Side-chain chemistry at a nanobody interface with a recombinase domain

A binder at this site had to cover exposed methionine and phenylalanine side chains while accommodating the charges and backbone groups around them. Burying nonpolar surface is generally favorable, but a polar group stripped of water needs a new partner. The target was a resolvase/invertase-type recombinase catalytic domain-containing protein from Euryarchaeota, possibly a single domain of it, and the binder was a 116-residue nanobody. All structures and outcomes were computed, so experiments might show otherwise.

Target sequence: MQPKNEELLKFEGIISELKRRDIVVLTHRPTRWGYVVDAVIPSEKVVILKMPDFFKFGVAMRMLQDLTTKLNGDGYQVLMMPRRKMNAEQISAFCDEISVKSPVLAA

Starting nanobody: EVQLVESGGGLVQPGRSLTLSCAASGFSITFPILGWYRQAPGKQRELVAAIHFEDIGYADSVKGRFTISRDNAKNSIYLQMNSLRPEDTALYYCAALEIRNFQWYWGQGTQVTVSS

Modelled complex:
Amino acid sequence: MQPKNEELLKFEGIISELKRRDIVVLTHRPTRWGYVVDAVIPSEKVVILKMPDFFKFGVAMRMLQDLTTKLNGDGYQVLMMPRRKMNAEQISAFCDEISVKSPVLAA
Amino acid sequence: EVQLVESGGGLVQPGRSLTLSCAASGFSITFPILGWYRQAPGKQRELVAAIHFEDIGYADSVKGRFTISRDNAKNSIYLQMNSLRPEDTALYYCAALEIRNFQWYWGQGTQVTVSS
């Protein structure tokens, strides 16, 4: 299976489950800081980002920290989309997590 | 509320094996990035292995020798360390990165000493 095709199937699964829950999701959204985020769920104040390679993580970690800090400043929390395909139970659990609020950001 | 507790460290001879365990409480291990880090005396802390959902990565120095795994039912992660070398001697930490607010959680560490 091509990595791009797996990503599309995984992304479609999340979008379909969110639609089933009557939750609006916006995809491939540019930010005012030059970053493009993979998905935004405005009703839950959540942004979804792709998981970077763990060991190329140095540069990616600095960018992730910067973007997350900026998104948190706008009231958004971040979730990471796994790189590998999820089954239906994992998709459901991921979508459940979208509604979970971090105590730190709830203040 | 969030706790990470490591266990399984000890003194072993070169070439032997150890399994480290990390029990998490106060959160589900499903969503954060989880990992094992180590710090040898006089050195900076370094990432050894990381796991997120089914995504797994290893430092080059441990590939083929170490295996990270998790058990969601026990809310725990593990590090199987085989073919241990003296240079693996370090304090090993379990860590979780809560992506939502970029918050790190760390255990207190478990000592691994590889020596004759």

Numbering ran sequentially along each chain, without an antibody scheme. Every swap was in the binder, and each variant was built on and compared with the reference, the best design so far.

1. Proline 32 to histidine, phenylalanine 53 to tyrosine and asparagine 101 to valine came together. Pro32 had no steady contact, Phe53 lay against target Pro82, and Asn101 hydrogen-bonded to target Ser102. Relative to the start, the swaps strengthened the predicted association and were kept. His32 made no lasting contact and Tyr53 still met Pro82, while Val101 in CDR3 touched target Gln77, Ser102, Val104 and Leu105. That broader packing may have helped, but no swap was isolated.

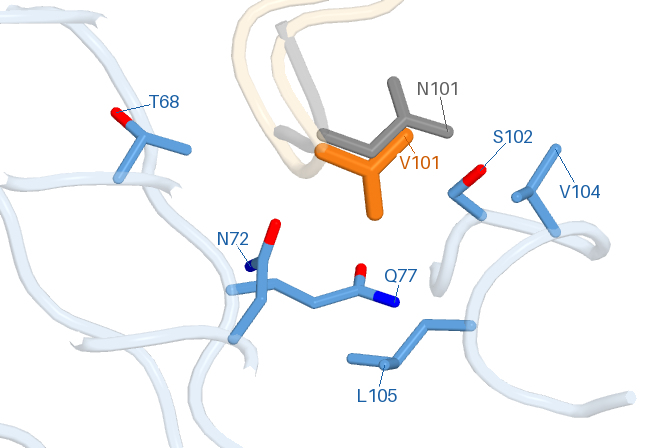
Asparagine 101 to valine near target Gln77, Ser102, Val104 and Leu105, with the old side chain gray, the new orange and target residues blue. Only one of the repeated predictions is pictured each time, with dashes for its possible hydrogen bonds; the discussion ignores those that don't recur across predictions.

2. Tyrosine 53 to asparagine accompanied isoleucine 99 to valine. Tyr53 had touched target Pro82, and Ile99 the target strand at Val78 and Met80. The complex was predicted to form far less readily, and the reference stood. No reliable binding geometry emerged. Both swaps removed nonpolar surface, a plausible cost.

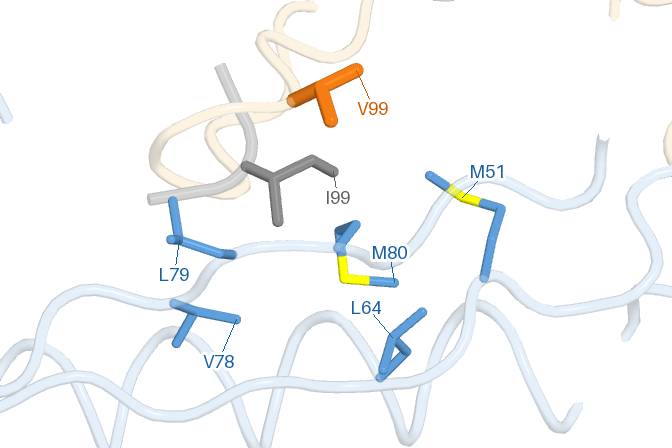
Isoleucine 99 to valine beside target Val78, Leu79 and Met80.

3. Histidine 52 to tyrosine changed a CDR2 residue resting on target Met51, Met80 and Pro82. Following this swap, the target was predicted to be bound better, and Tyr52 joined the reference. It kept those neighbors and added a hydrogen bond to the Met80 backbone. Tyrosine probably suited the spot because its ring covered nonpolar side chains while its hydroxyl could reach the strand.

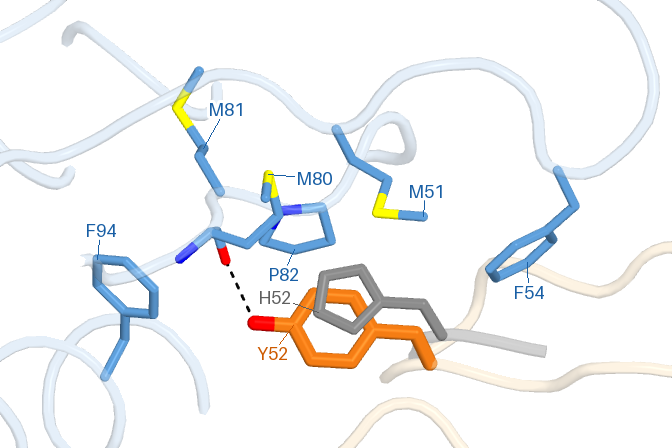
Histidine 52 to tyrosine among target Met51, Phe54, Met80 and Pro82.

4. Glutamate 98 to aspartate was paired with valine 101 to methionine. Glu98 had hydrogen-bonded to target Ser102, and Val101 had touched target Gln77, Ser102, Val104 and Leu105. Next to the reference, this variant bound worse in the model and was dropped. Asp98 kept the hydrogen bond but lost its packing, while Met101 exchanged Val104 and Leu105 for target Asn72. Either loss could have mattered.

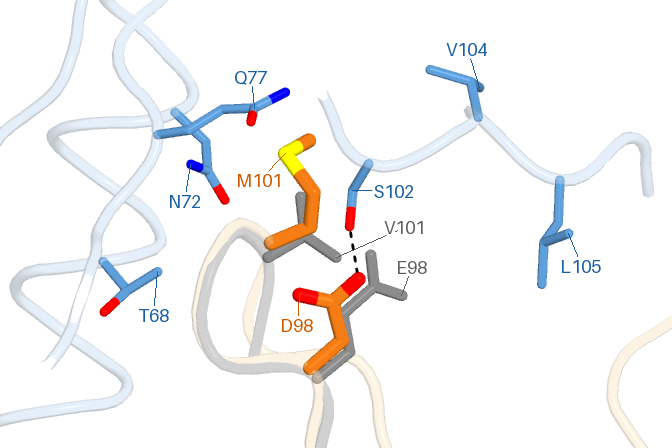
Valine 101 to methionine and glutamate 98 to aspartate near target Asn72, Gln77, Ser102 and Leu105.

5. Phenylalanine 31 to serine came with phenylalanine 102 to aspartate. Both rings had rested on target helices, Phe31 on Ala93 and Glu97, and Phe102 on Met61, Leu64, Gln65 and Thr68. In this variant, predicted recognition was poorer, and neither swap was kept. Ser31 left Ala93 but hydrogen-bonded to Glu97, while Asp102 lost Met61 and Leu64. A carboxylate probably suited that greasy patch poorly, though Ser31 may have contributed.

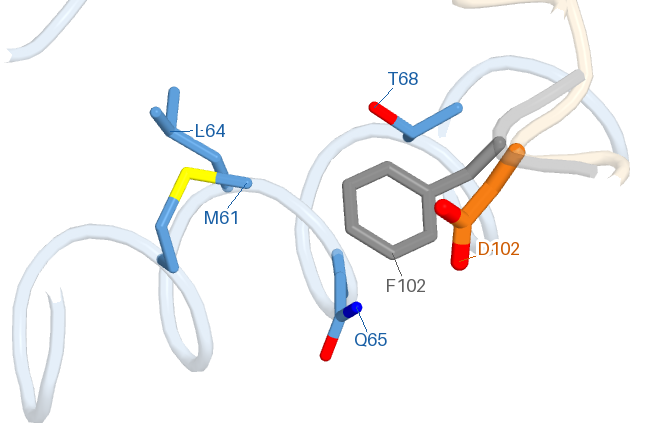
Phenylalanine 102 to aspartate facing target Met61, Leu64, Gln65 and Thr68.

6. Tyrosine 52 to asparagine and tyrosine 53 to leucine replaced adjacent rings. Tyr52 had engaged target Met51, Met80 and Pro82, and Tyr53 target Pro82 and Met86. Per the model, the pair probably impaired recognition severely, and it was discarded. There was no dependable pose, but asparagine was likely too short to reproduce tyrosine's packing and backbone bond.

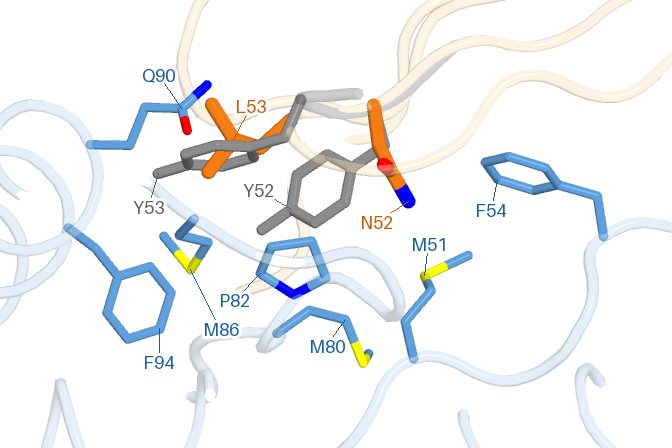
Tyrosine 52 to asparagine and tyrosine 53 to leucine, overlaid on the reference pose near target Met80, Pro82 and Met86.

7. Tyrosine 52 to lysine, again with tyrosine 53 to leucine, altered the same contacts around target Met80 and Pro82. Relative to the reference, which stayed, the swaps greatly weakened the computed association. The binder could not be placed with confidence. Burying lysine's charge may have been costly, but the shared Leu53 could also explain both results.

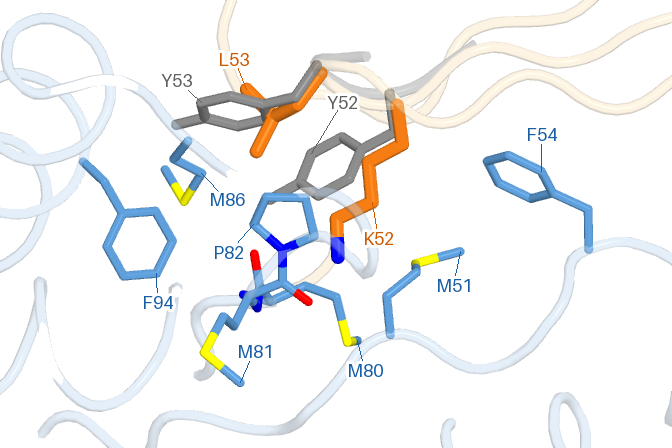
Tyrosine 52 to lysine and tyrosine 53 to leucine, overlaid on the reference pose near target Met51, Met80 and Pro82.

8. Tyrosine 105 to arginine changed a CDR3 residue that only grazed target Val104. With this swap, the complex was expected to form less readily, so tyrosine remained. Arg105 found no steady partner, and binder Asp55 lost touch with target Pro82. These small changes did not clearly explain the result.

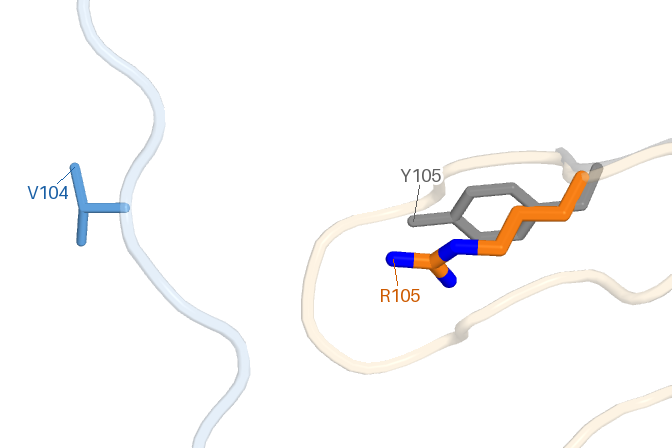
Tyrosine 105 to arginine beside target Val104.

9. Isoleucine 51 to phenylalanine, tyrosine 53 to methionine and aspartate 55 to leucine all fell in CDR2. Ile51 had no lasting contact, Tyr53 met target Pro82 and Met86, and Asp55 hydrogen-bonded to the backbone of target Arg83 and Arg84. Following these swaps, the target was predicted to be bound far worse, and none was kept. The pose was uncertain. Leucine's side chain could not make aspartate's hydrogen bonds, one possible cause among several.

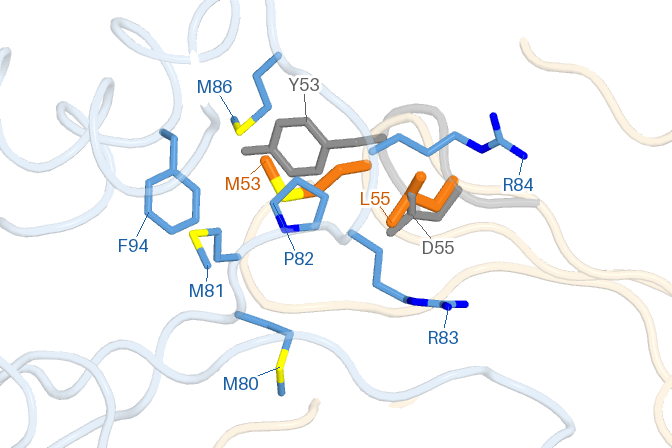
Aspartate 55 to leucine and tyrosine 53 to methionine, overlaid on the reference pose near target Pro82, Arg83, Arg84 and Met86.

10. Phenylalanine 31 to aspartate was combined with tyrosine 52 to tryptophan. Phe31 had covered target Ala93 and Glu97, and Tyr52 target Met51, Met80 and Pro82. Next to the reference, the variant bound far worse in the model and was set aside. No trustworthy complex resulted. Asp31 may have repelled Glu97, and the bulkier tryptophan lacked tyrosine's hydroxyl.

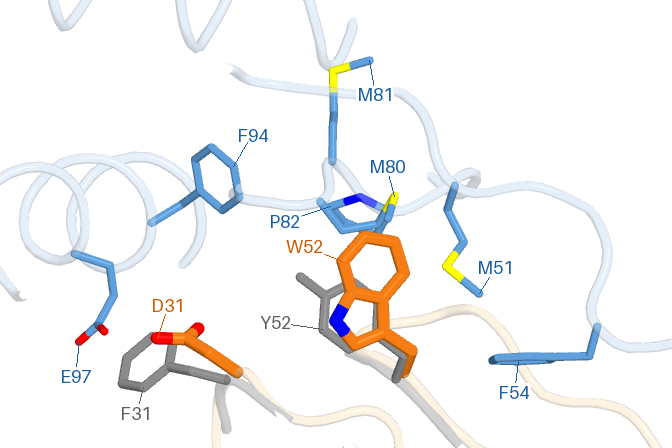
Tyrosine 52 to tryptophan and phenylalanine 31 to aspartate, overlaid on the reference pose near target Met80, Pro82 and Glu97.

11. Phenylalanine 31 to histidine alone changed the CDR1 ring on target Ala93 and Glu97. In this variant, predicted recognition was essentially intact, though the reference kept Phe31. His31 lost Ala93 but touched and hydrogen-bonded to Glu97, while binder Glu98 lost its bond to target Ser102. Gains and losses may have roughly cancelled.

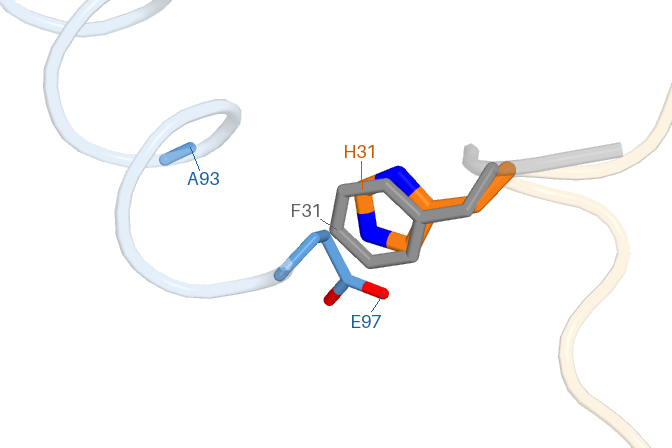
Phenylalanine 31 to histidine beside target Ala93 and Glu97.

12. Aspartate 55 to leucine returned with tyrosine 58 to arginine and leucine 97 to aspartate. Asp55 had held the target backbone at Arg83 and Arg84, Tyr58 had no regular partner, and Leu97 brushed target Met61. Per the model, the swaps probably impaired recognition greatly, leaving the reference unchanged. Contacts could not be assigned reliably. As in variant 9, losing Asp55 was a plausible but unisolated cause.

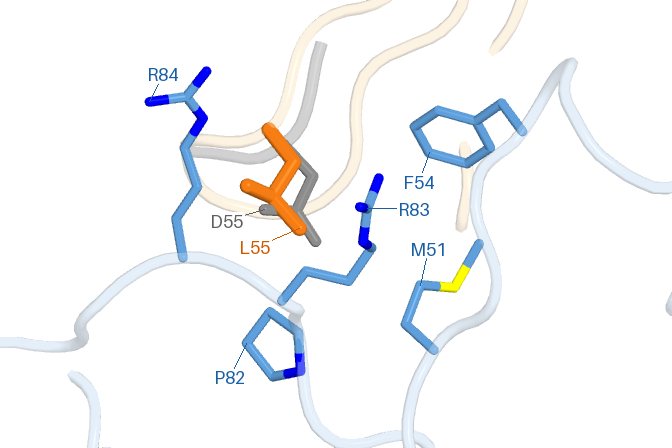
Aspartate 55 to leucine, overlaid on the reference pose near target Pro82, Arg83 and Arg84.

13. Tyrosine 53 to alanine accompanied leucine 97 to isoleucine. Tyr53 had lain on target Pro82 and Met86, and Leu97 had skimmed target Met61. Relative to the reference, the swaps weakened the modelled association and were dropped. Ala53 retained Pro82 but lost Met86, while Ile97 still skimmed Met61. The missing ring seemed the likelier cause.

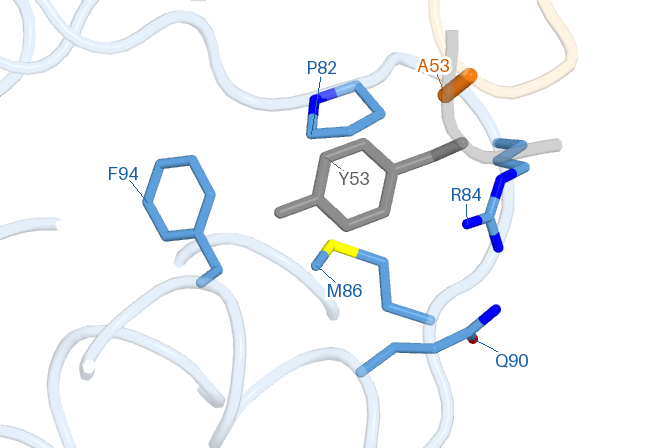
Tyrosine 53 to alanine near target Pro82, Arg84 and Met86.

14. Leucine 97 to methionine, valine 101 to phenylalanine and phenylalanine 102 to histidine changed CDR3. Leu97 had grazed target Met61, Val101 sat by target Gln77 and Leu105, and Phe102 covered the target helix around Leu64. The complex was predicted to form far less readily, and the reference stood. No convincing pose was found. Crowding at 101 or added polarity at 102 might have been responsible.

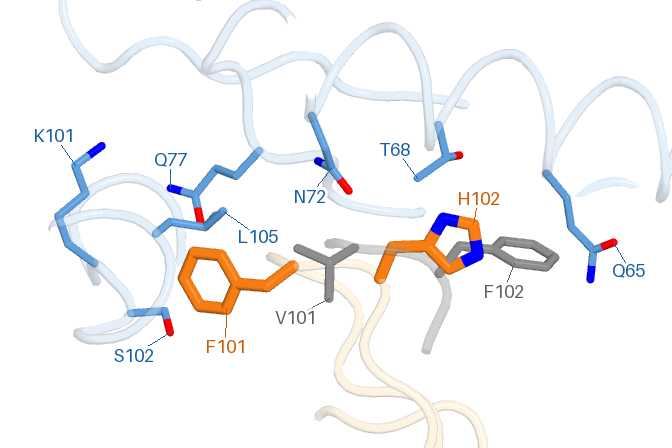
Phenylalanine 102 to histidine and valine 101 to phenylalanine near target Gln65, Thr68, Gln77 and Leu105.

15. Isoleucine 56 to valine and glycine 57 to valine changed CDR2 residues without steady target contacts. Following these swaps, the target was predicted to be bound far better, and both entered the reference. Val56 stayed out of contact, but Val57 settled against target Phe54 and Phe57, and binder Ile33 gained target Phe57, Met61 and Met80. Filling the space beside those rings probably helped, although Val57 was never tested without Val56.

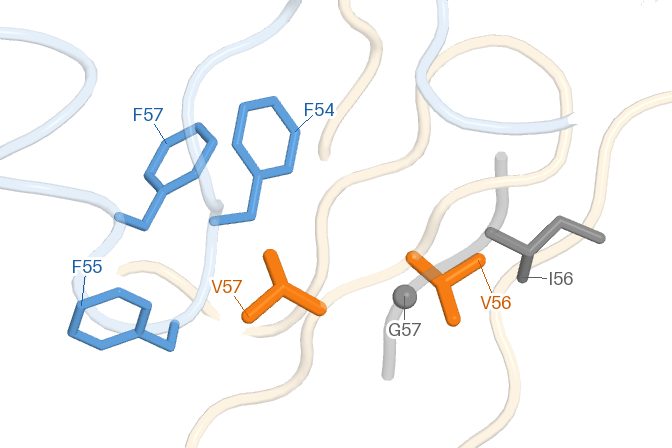
Glycine 57 to valine and isoleucine 56 to valine near target Phe54, Phe55 and Phe57.

16. Phenylalanine 31 to histidine, valine 57 to leucine and tryptophan 104 to tyrosine came together. Phe31 had touched target Ala93 and Glu97, Val57 target Phe54 and Phe57, and Trp104, lightly, target Phe57 and Met61. Next to the reference, this variant was predicted to bind worse and was dropped. His31 lost Ala93 and Tyr104 lost Phe57. Leu57 kept both rings, but binder Ile33 lost Phe54. Since His31 alone had been tolerated earlier, the other swaps were likelier causes.

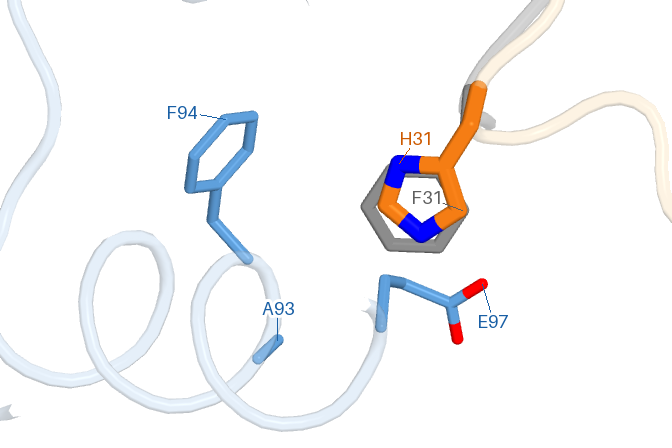
Phenylalanine 31 to histidine near target Ala93, Phe94 and Glu97.

Variant 15 was the best overall, with predicted binding far better than the start. It carried His32, Tyr52, Tyr53, Val56, Val57 and Val101, and its interface was modelled with confidence.

Final nanobody: EVQLVESGGGLVQPGRSLTLSCAASGFSITFHILGWYRQAPGKQRELVAAIYYEDVVYADSVKGRFTISRDNAKNSIYLQMNSLRPEDTALYYCAALEIRVFQWYWGQGTQVTVSS

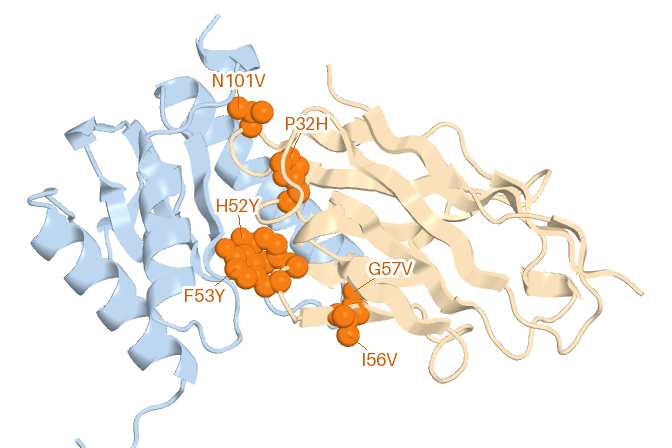
The whole final complex, with the target pale blue, the binder pale orange and side chains differing from the start as orange spheres.

The predictions favored nonpolar packing anchored by hydrogen bonds to the target backbone. In CDR2, that meant tyrosine at 52 to cover and bond to target Met80, a ring at 53 against target Pro82, and aspartate at 55 for the backbone of target Arg83 and the charge of Arg84. A compact hydrophobic residue at 57 joined Ile33 against the target's phenylalanines. Of these preferences, only Tyr52 rested on a single swap.

In CDR3, the favored set was Ile99 on the target strand, valine at 101, phenylalanine at 102 on the helix, and tyrosine over arginine at 105. Binder Arg100, never varied, paired backbones with target Val78 and formed a salt bridge with target Glu97. Position 31 accepted phenylalanine or histidine. The predictions argued against combinations that put charges on nonpolar patches, trimmed the aromatic rings, enlarged Val101 or replaced Asp55 with a side chain unable to hydrogen-bond.